# Side-chain changes in an antibody Fv directed at the ADAMTS12 disintegrin domain

The target is the disintegrin domain of mouse ADAMTS12 (a disintegrin and metalloproteinase with thrombospondin motifs 12).

Target sequence (residues cited without a prefix): VIAPGVIYDVHHQCQLQYGPNATFCQEVENVCQTLWCSVKGFCRSKLDAAADGTRCGEKKWCMAGKCITVGKKPESIPGG

Starting Fv (heavy chain H: and light chain L:, each numbered sequentially): VH: QVQLQESGPGLVKPSQTLSLTCSFSGFSIDDDDAYWGWIRQPSGKGLEWLAYIIPYGNKVYNPSLKSRLTISKDTSKNQVSLKITSVTAADTAVYFCARIYSPDEEYWGQGTLVTVSS VL: DIQMTQSTSSLSASVGDRVTITCRASQRIGKYVAWYQQKPGKAVKLLIYYTDELASGVPSRFSGSGSGTDYTLTISSLQQEDFATYFCQQQLTLYRTFGQGTKLEIK

Computed backbone of the complex, before any changes:
Amino acid sequence: VIAPGVIYDVHHQCQLQYGPNATFCQEVENVCQTLWCSVKGFCRSKLDAAADGTRCGEKKWCMAGKCITVGKKPESIPGG
Amino acid sequence: QVQLQESGPGLVKPSQTLSLTCSFSGFSIDDDDAYWGWIRQPSGKGLEWLAYIIPYGNKVYNPSLKSRLTISKDTSKNQVSLKITSVTAADTAVYFCARIYSPDEEYWGQGTLVTVSS
Amino acid sequence: DIQMTQSTSSLSASVGDRVTITCRASQRIGKYVAWYQQKPGKAVKLLIYYTDELASGVPSRFSGSGSGTDYTLTISSLQQEDFATYFCQQQLTLYRTFGQGTKLEIK
Repeated sequence: VIAPGVIYDVHHQCQLQYGPNATFCQEVENVCQTLWCSVKGFCRSKLDAAADGTRCGEKKWCMAGKCITVGKKPESIPGG
Repeated sequence: QVQLQESGPGLVKPSQTLSLTCSFSGFSIDDDDAYWGWIRQPSGKGLEWLAYIIPYGNKVYNPSLKSRLTISKDTSKNQVSLKITSVTAADTAVYFCARIYSPDEEYWGQGTLVTVSS
Repeated sequence: DIQMTQSTSSLSASVGDRVTITCRASQRIGKYVAWYQQKPGKAVKLLIYYTDELASGVPSRFSGSGSGTDYTLTISSLQQEDFATYFCQQQLTLYRTFGQGTKLEIK
């Protein structure tokens, strides 16, 4: 099972929430708990976690709201 | 109608802490999904963001000044405050507070002059 | 952080002139540029956001353009009330940075 955040990166997740002009607000910490999106330079959040499998650092991916270290691609991580 | 008013000390001695308060009327800052922040302008010079609070309490600081800045929000007084520690003559400026409600709506106060001098 | 450069510190112009003010970013910033107007004794006013969109209540003689690293504010027919200092600002990052300003003076 491939975690959805492997397929849909933070930019795409933001576009799904706010439309085609949205991008990811990368300076806001803790993306795995709360996804922040820039809409025309104004960062907003629906307070949803980024999807499981979302990259949150070097060899780190989101799982159940936490940024965890995985030695391989997150498709081997149990997810929904 | 949104109105912003800066309040500051006017004159501060070097090495002291500069404290600024921005008071808001026309809405409650607890119920608002806006950015709240501070900008300064030294005499005859450009504008420089110092700090702001984005929705849900995250704070953004000017990286070159971060160790000296503290921004806070007091919802019971409907105020946003800024502290700058260890001031020098370089901190002499007009200080503005601002509210950014949406990408196309942004309101600034008229500014308050702070002079750092012995 | 991202530096915004307004290489012209002042311009002289007459009422009715077409005026262009330029701004260059130190890196690519897409459409994340705003323009502000400052007059002495008055609150700073947002004019343009997202490179080319007018802020609420801003006259249509103001326009913005640009991409990549190079951006412009244009006033199509200068009015007496437009003599002011104009700042660009990048909004790509949460820490937003201003250009140095361009003062527009009466000729």

All structures and changes in binding are computed predictions, not laboratory measurements.

## Design 1: H:P55M

H:P55M is predicted to bind slightly better than the starting Fv. Proline at this CDR-H2 position rests against W36, whereas the longer, more flexible methionine reaches both W36 and R44. In addition, H:D33 gains a salt bridge to R44 and H:Y56 a hydrogen bond to the S45 backbone. Fuller engagement of this stretch of the target plausibly explains the small gain, and the change is carried forward.

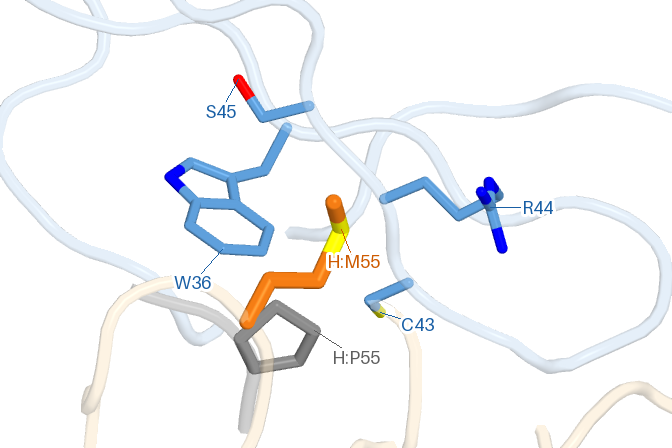
H:P55M, with the old side chain in gray, the new one in orange and target residues W36, C43, R44 and S45 in blue. Only one of the repeated predictions is pictured each time, with dashes for its possible hydrogen bonds; a bond that most other predictions lack is treated as absent in the text.

## Design 2: H:N58K/L:Y32D

With H:N58K/L:Y32D, the modelled interface improves. In CDR-H2, asparagine only grazes W36, while lysine lies against it and forms a salt bridge with E29, making use of both its aliphatic stem and its charged tip. In CDR-L1, aspartate trades the tyrosine's packing against K40 and G41 for a hydrogen bond to the G41 backbone. This comparison cannot divide the credit, and both changes are kept.

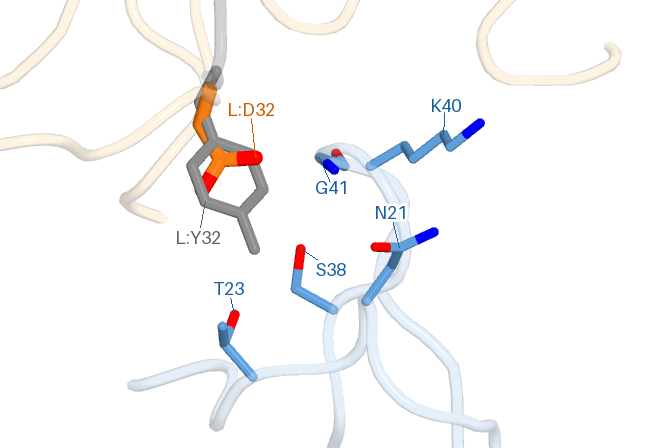
L:Y32D with target residues N21, T23, S38, K40 and G41.

## Design 3: H:S102G

H:S102G leaves predicted binding about the same. Serine in this part of CDR-H3 brushes F42, and glycine is similarly marginal against F42 and R44. H:P103 loses contact with F42 and H:K58 its salt bridge to E29, without evident cost, which suggests that neither interaction is indispensable. Serine is retained.

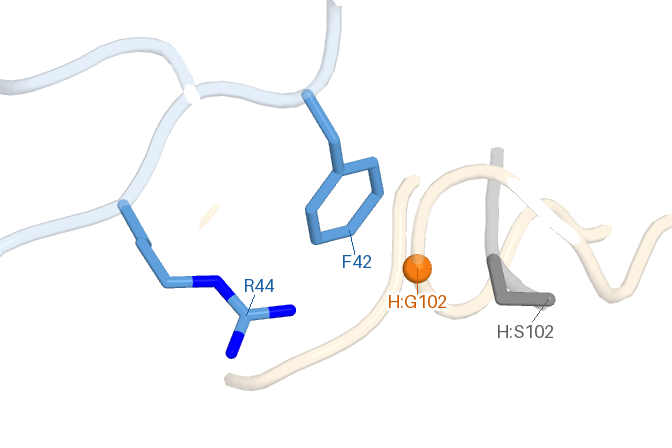
H:S102G beside target residues F42 and R44.

## Design 4: H:Y56H/H:S102G

The pair H:Y56H/H:S102G comes out level with the best design so far. In CDR-H2, histidine gives up the tyrosine's packing against S45 but preserves the contacts with W36 and L47 and the hydrogen bond to the S45 backbone. A smaller polar ring thus appears able to do much the same job. The glycine again stays peripheral, and neither change is adopted here.

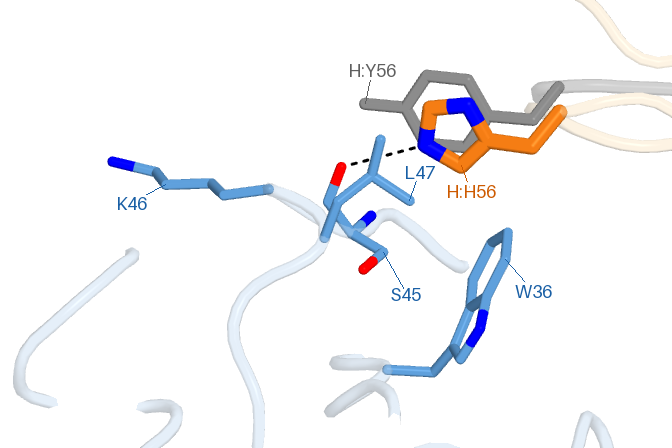
H:Y56H among target residues W36, S45, K46 and L47.

## Design 5: H:M55E

H:M55E is predicted to weaken binding. Locally, glutamate looks suitable: it keeps the methionine's contacts with W36 and R44, and adds a salt bridge to R44 and a hydrogen bond to the S45 backbone. The salt bridge between H:K58 and E29 disappears, but design 3 tolerates that loss, so the contacts do not clearly explain the result. The best design so far keeps methionine.

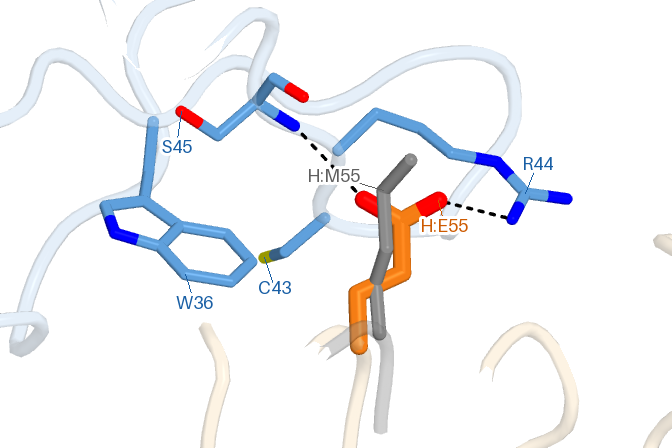
H:M55E with target residues W36, C43, R44 and S45.

## Design 6: H:K58N

The reversion H:K58N comes out behind in the prediction. Asparagine scarcely reaches W36 and cannot form the lysine's salt bridge with E29. Because L:D32 is still present, this comparison isolates a contribution from the lysine introduced in design 2, probably through its length, its charge or both. Lysine stays.

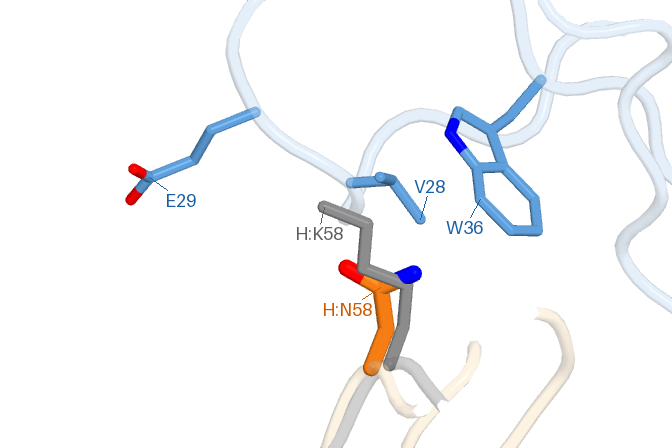
H:K58N near target residues V28, E29 and W36.

## Design 7: H:M55E/H:Y56H/H:K59L/H:I100P

The combination H:M55E/H:Y56H/H:K59L/H:I100P is predicted to bind slightly more tightly. Glutamate again adds a salt bridge to R44 and a hydrogen bond to the S45 backbone, and histidine reproduces the tyrosine's contacts with W36, S45 and L47. Neither lysine nor leucine at H:59 in CDR-H2 contacts the target consistently, while proline in CDR-H3 takes over the isoleucine's place against F42. Elsewhere, L:L94 gains contact with C25 and L:Y95 with E27.

The glutamate that is unfavorable alone is therefore acceptable in this setting, although no single change can claim the gain. All four are carried forward.

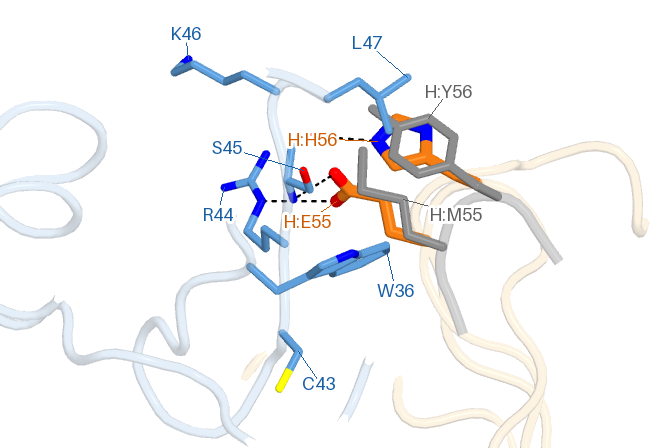
H:Y56H and H:M55E with target residues W36, C43, R44, S45, K46 and L47.

## Design 8: H:Y35D

With H:Y35D, the modelled interface deteriorates. This CDR-H1 tyrosine lies against F42 and hydrogen-bonds to the C43 backbone, whereas aspartate retains only a glancing contact with F42. The salt bridges from H:E55 to R44 and from L:E53 to K40 also go. A short, charged side chain is probably a poor neighbor for the nonpolar ring of F42, and the change is discarded.

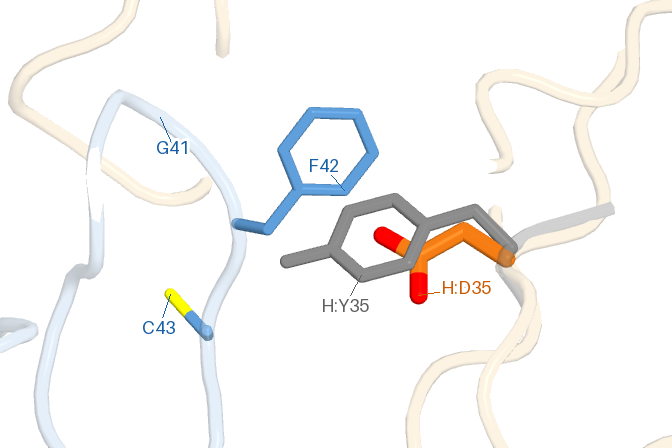
H:Y35D beside target residues G41, F42 and C43.

## Design 9: L:Y95R

L:Y95R makes no appreciable difference to predicted binding. Like the tyrosine it replaces in CDR-L3, arginine rests against E27. It adds a hydrogen bond to that residue's backbone but, despite the opposite charges, no salt bridge. Lost hydrogen bonds from H:E55 to S45 and from L:Y50 to N21 may offset the addition. Tyrosine is kept.

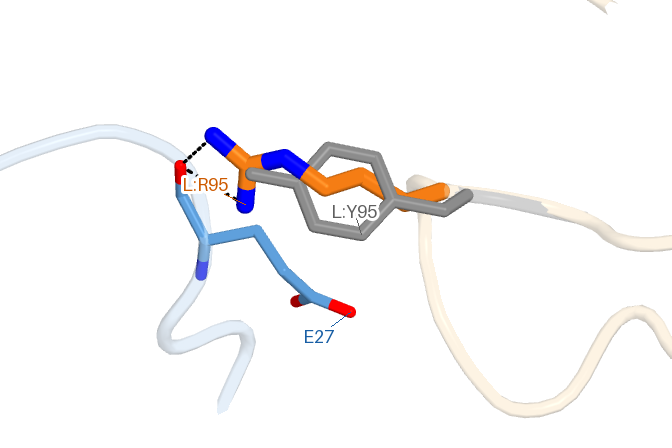
L:Y95R next to target residue E27.

## Design 10: L:Y95K

L:Y95K is predicted to bind about as well as the best design so far. Lysine makes less contact with E27 than tyrosine does, although the backbone of L:L94 gains a hydrogen bond to it. Together with design 9, this suggests that positive charge at L:95 offers little, even beside an acidic residue. The change is not taken up.

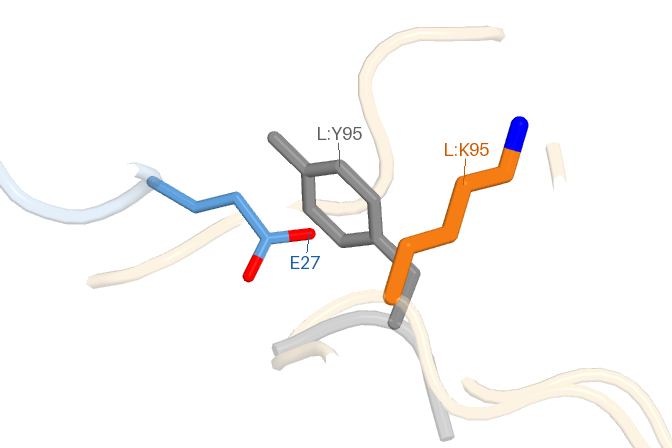
L:Y95K next to target residue E27.

## Design 11: H:S102M

The H:S102M variant is predicted to bind more weakly. Methionine settles against V39 and F42, where serine has only a faint contact with F42, but the adjacent H:P103 loses its packing against both K40 and F42. Since glycine is tolerated here, the likely problem is bulk that displaces the neighboring proline. Serine remains.

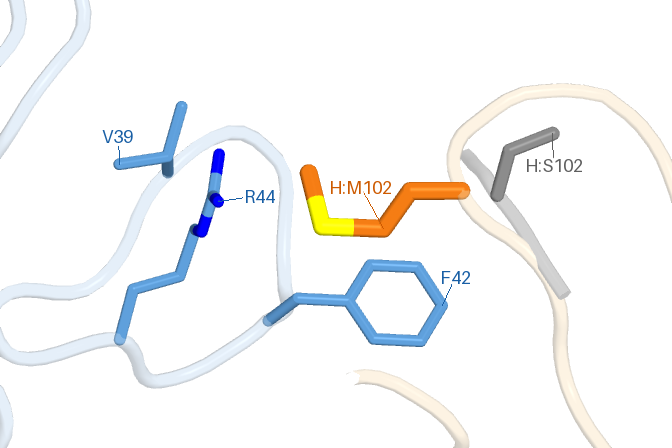
H:S102M with target residues V39, F42 and R44.

## Design 12: H:E55M

After the reversion H:E55M, the prediction is essentially unchanged. Methionine keeps the packing against W36 and R44 while giving up the salt bridge and the hydrogen bond to S45. The glutamate's polar interactions seem to bring little net benefit, perhaps because they only repay the cost of removing water from its charge. The best design so far continues with glutamate.

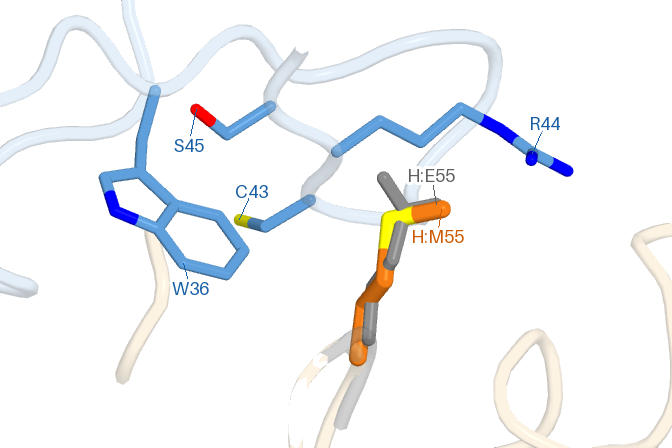
H:E55M among target residues W36, C43, R44 and S45.

## Design 13: L:Y50E

L:Y50E is neutral in the prediction. The CDR-L2 tyrosine contacts N21 and K40 and hydrogen-bonds to N21; glutamate keeps only the K40 contact. It forms no salt bridge there, and the one from L:E53 to K40 is lost. These polar interactions appear dispensable, but with nothing gained, tyrosine stays.

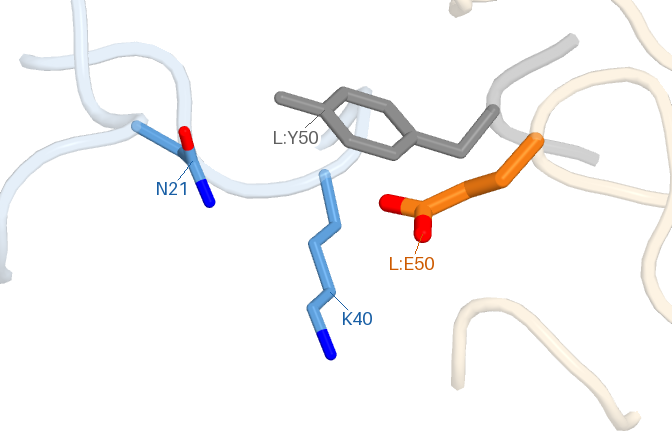
L:Y50E with target residues N21 and K40.

## Design 14: H:H56Y/H:K58F/L:Q91N/L:Y95N

Together, H:H56Y/H:K58F/L:Q91N/L:Y95N are predicted to weaken binding. Tyrosine at H:56 matches the histidine's contacts. Phenylalanine at H:58 still meets W36 but lacks the lysine's contacts with V28 and E29, including the salt bridge. In CDR-L3, L:N91 sits more firmly against G41 than glutamine does, and L:N95 exchanges packing against E27 for a hydrogen bond from its own backbone.

Loss of the lysine is a plausible cause given design 6, but it is not isolated here. None of the changes is kept.

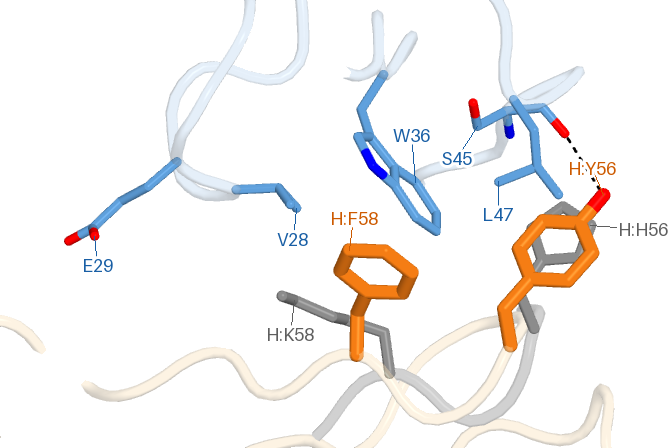
H:H56Y and H:K58F with target residues V28, E29, W36, S45 and L47.

## Design 15: H:I54W/H:Y101F/L:Y50Q/L:L92Y

H:I54W/H:Y101F/L:Y50Q/L:L92Y comes out neither ahead nor behind in the prediction. Tryptophan in CDR-H2 contacts W36 as isoleucine does, and either ring at H:101 in CDR-H3 only skims F42. L:Q50 lets go of N21 but hydrogen-bonds to the K40 backbone, while L:Y92, replacing a loosely engaged CDR-L3 leucine, forms a main-chain hydrogen bond with Q26. Salt bridges appear at E27 and E29, but H:H56 leaves W36 and L:E53 loses its bridge to K40. Gains and losses may cancel, and the set is not adopted.

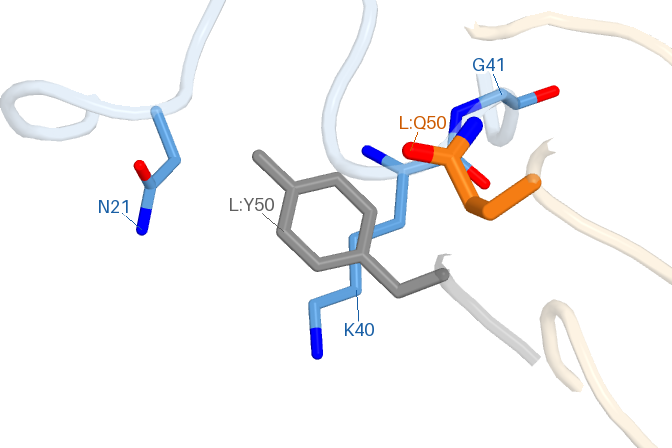
L:Y50Q beside target residues N21, K40 and G41.

## Design 16: H:Y35L/L:L94Y

Predicted binding holds steady with H:Y35L/L:L94Y. Leucine at H:35 hardly reaches F42 and lacks the hydrogen bond to C43. In CDR-L3, tyrosine keeps the contacts with E27, V28 and C43 but drops C25. The contrast with design 8 suggests that H:35 tolerates a nonpolar replacement better than an acidic one, although the light-chain change may be compensating. Both positions stay as they are.

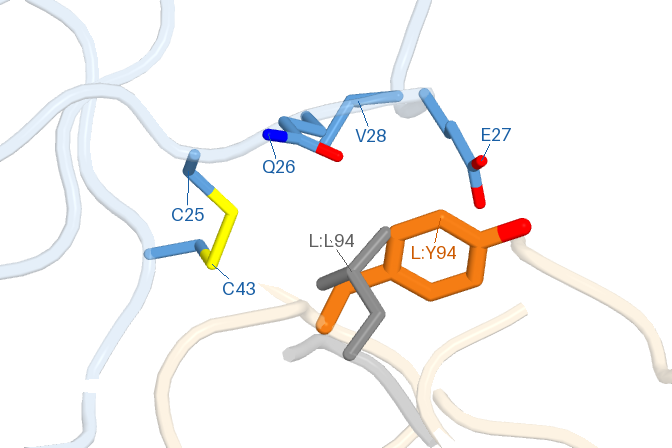
L:L94Y with target residues C25, Q26, E27, V28 and C43.

## Design 17: H:H56L

H:H56L is predicted to bind worse. Leucine preserves the nonpolar contacts with W36 and L47, but neither rests against S45 nor hydrogen-bonds to its backbone. Histidine and tyrosine both make that bond, so the position appears to need a polar ring rather than hydrophobic bulk alone. Histidine is retained.

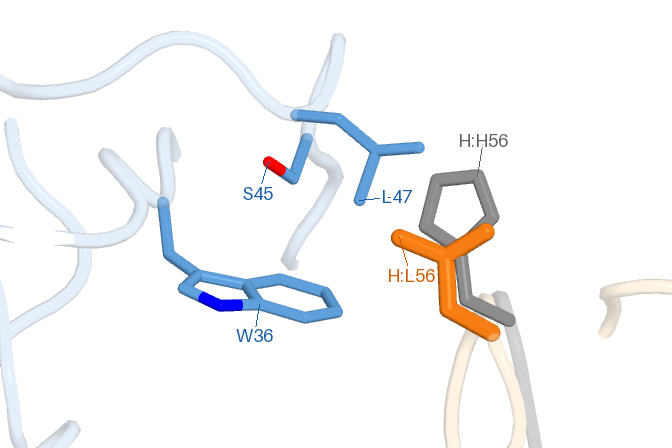
H:H56L among target residues W36, S45 and L47.

## Design 18: H:E55P/H:Y101D/H:E105R/L:D32N

H:E55P/H:Y101D/H:E105R/L:D32N probably comes out behind in the prediction. Proline contacts W36 and R44 but has none of the glutamate's polar interactions. In CDR-H3, H:D101 loses the tyrosine's faint contact with F42, and H:105 has no stable target contact with either charge. L:N32 brushes only G41, where aspartate also grazes K40. L:Y50 additionally parts from N21. The apparent decline cannot be assigned to one change, and all four are dropped.

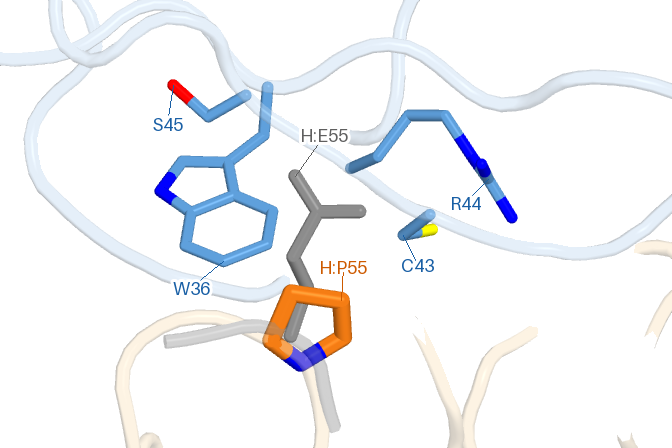
H:E55P with target residues W36, C43, R44 and S45.

## Design 19: L:T93S

L:T93S is predicted to strengthen binding. In the best design so far, this CDR-L3 threonine has no consistent target contact, whereas serine fits against Q26 and E27 and hydrogen-bonds to E27. Its neighbors also engage Q26, L:L92 by packing and L:L94 through a main-chain hydrogen bond, although H:K58 loses contact with V28. Removing a methyl group while keeping the hydroxyl may let the two loops lie closer together. The change is kept.

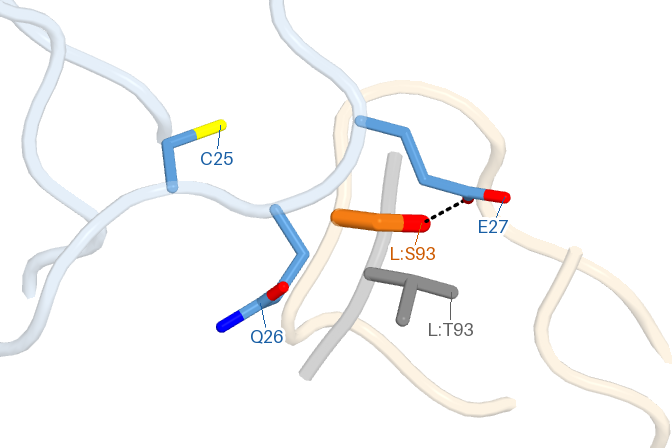
L:T93S beside target residues C25, Q26 and E27.

## Final design

Design 19 is the best overall and carries H:P55E/H:Y56H/H:N58K/H:K59L/H:I100P/L:Y32D/L:T93S. It is predicted to bind far better than the starting Fv, with moderate confidence in the modelled interface.

Final sequence: VH: QVQLQESGPGLVKPSQTLSLTCSFSGFSIDDDDAYWGWIRQPSGKGLEWLAYIIEHGKLVYNPSLKSRLTISKDTSKNQVSLKITSVTAADTAVYFCARPYSPDEEYWGQGTLVTVSS VL: DIQMTQSTSSLSASVGDRVTITCRASQRIGKDVAWYQQKPGKAVKLLIYYTDELASGVPSRFSGSGSGTDYTLTISSLQQEDFATYFCQQQLSLYRTFGQGTKLEIK

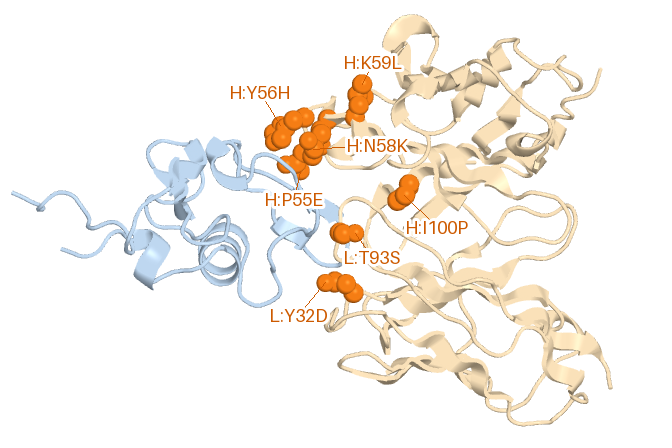
The whole final complex, with the target in pale blue, the binder in pale orange and side chains that differ from the start as orange spheres.

## What the predictions favor

CDR-H2 covers W36, R44, S45 and L47. Here the predictions favor histidine or tyrosine at H:56, each able to pack while hydrogen-bonding to the S45 backbone. They prefer lysine to asparagine at H:58; it lies against W36, although its salt bridge to E29 is absent from the final model. At H:55, methionine and glutamate both span W36 and R44, but the value of glutamate depends on the surrounding sequence.

F42 is met by rings, namely H:Y35, H:P100 and H:P103, with a small residue preferred at H:102. In the light chain, L:D32 and L:R96 hydrogen-bond to the G41 backbone, and CDR-L3 follows the target loop from C25 to V28. That loop is best served by serine at L:93, beside a bulky residue such as leucine at L:94.

The predictions argue against aspartate at H:35, a purely aliphatic residue such as leucine at H:56, and bulk at H:102. Adding complementary charge at L:50 or L:95 brings no predicted benefit. Overall, they favor side chains that fit closely and satisfy the target's backbone without displacing their neighbors.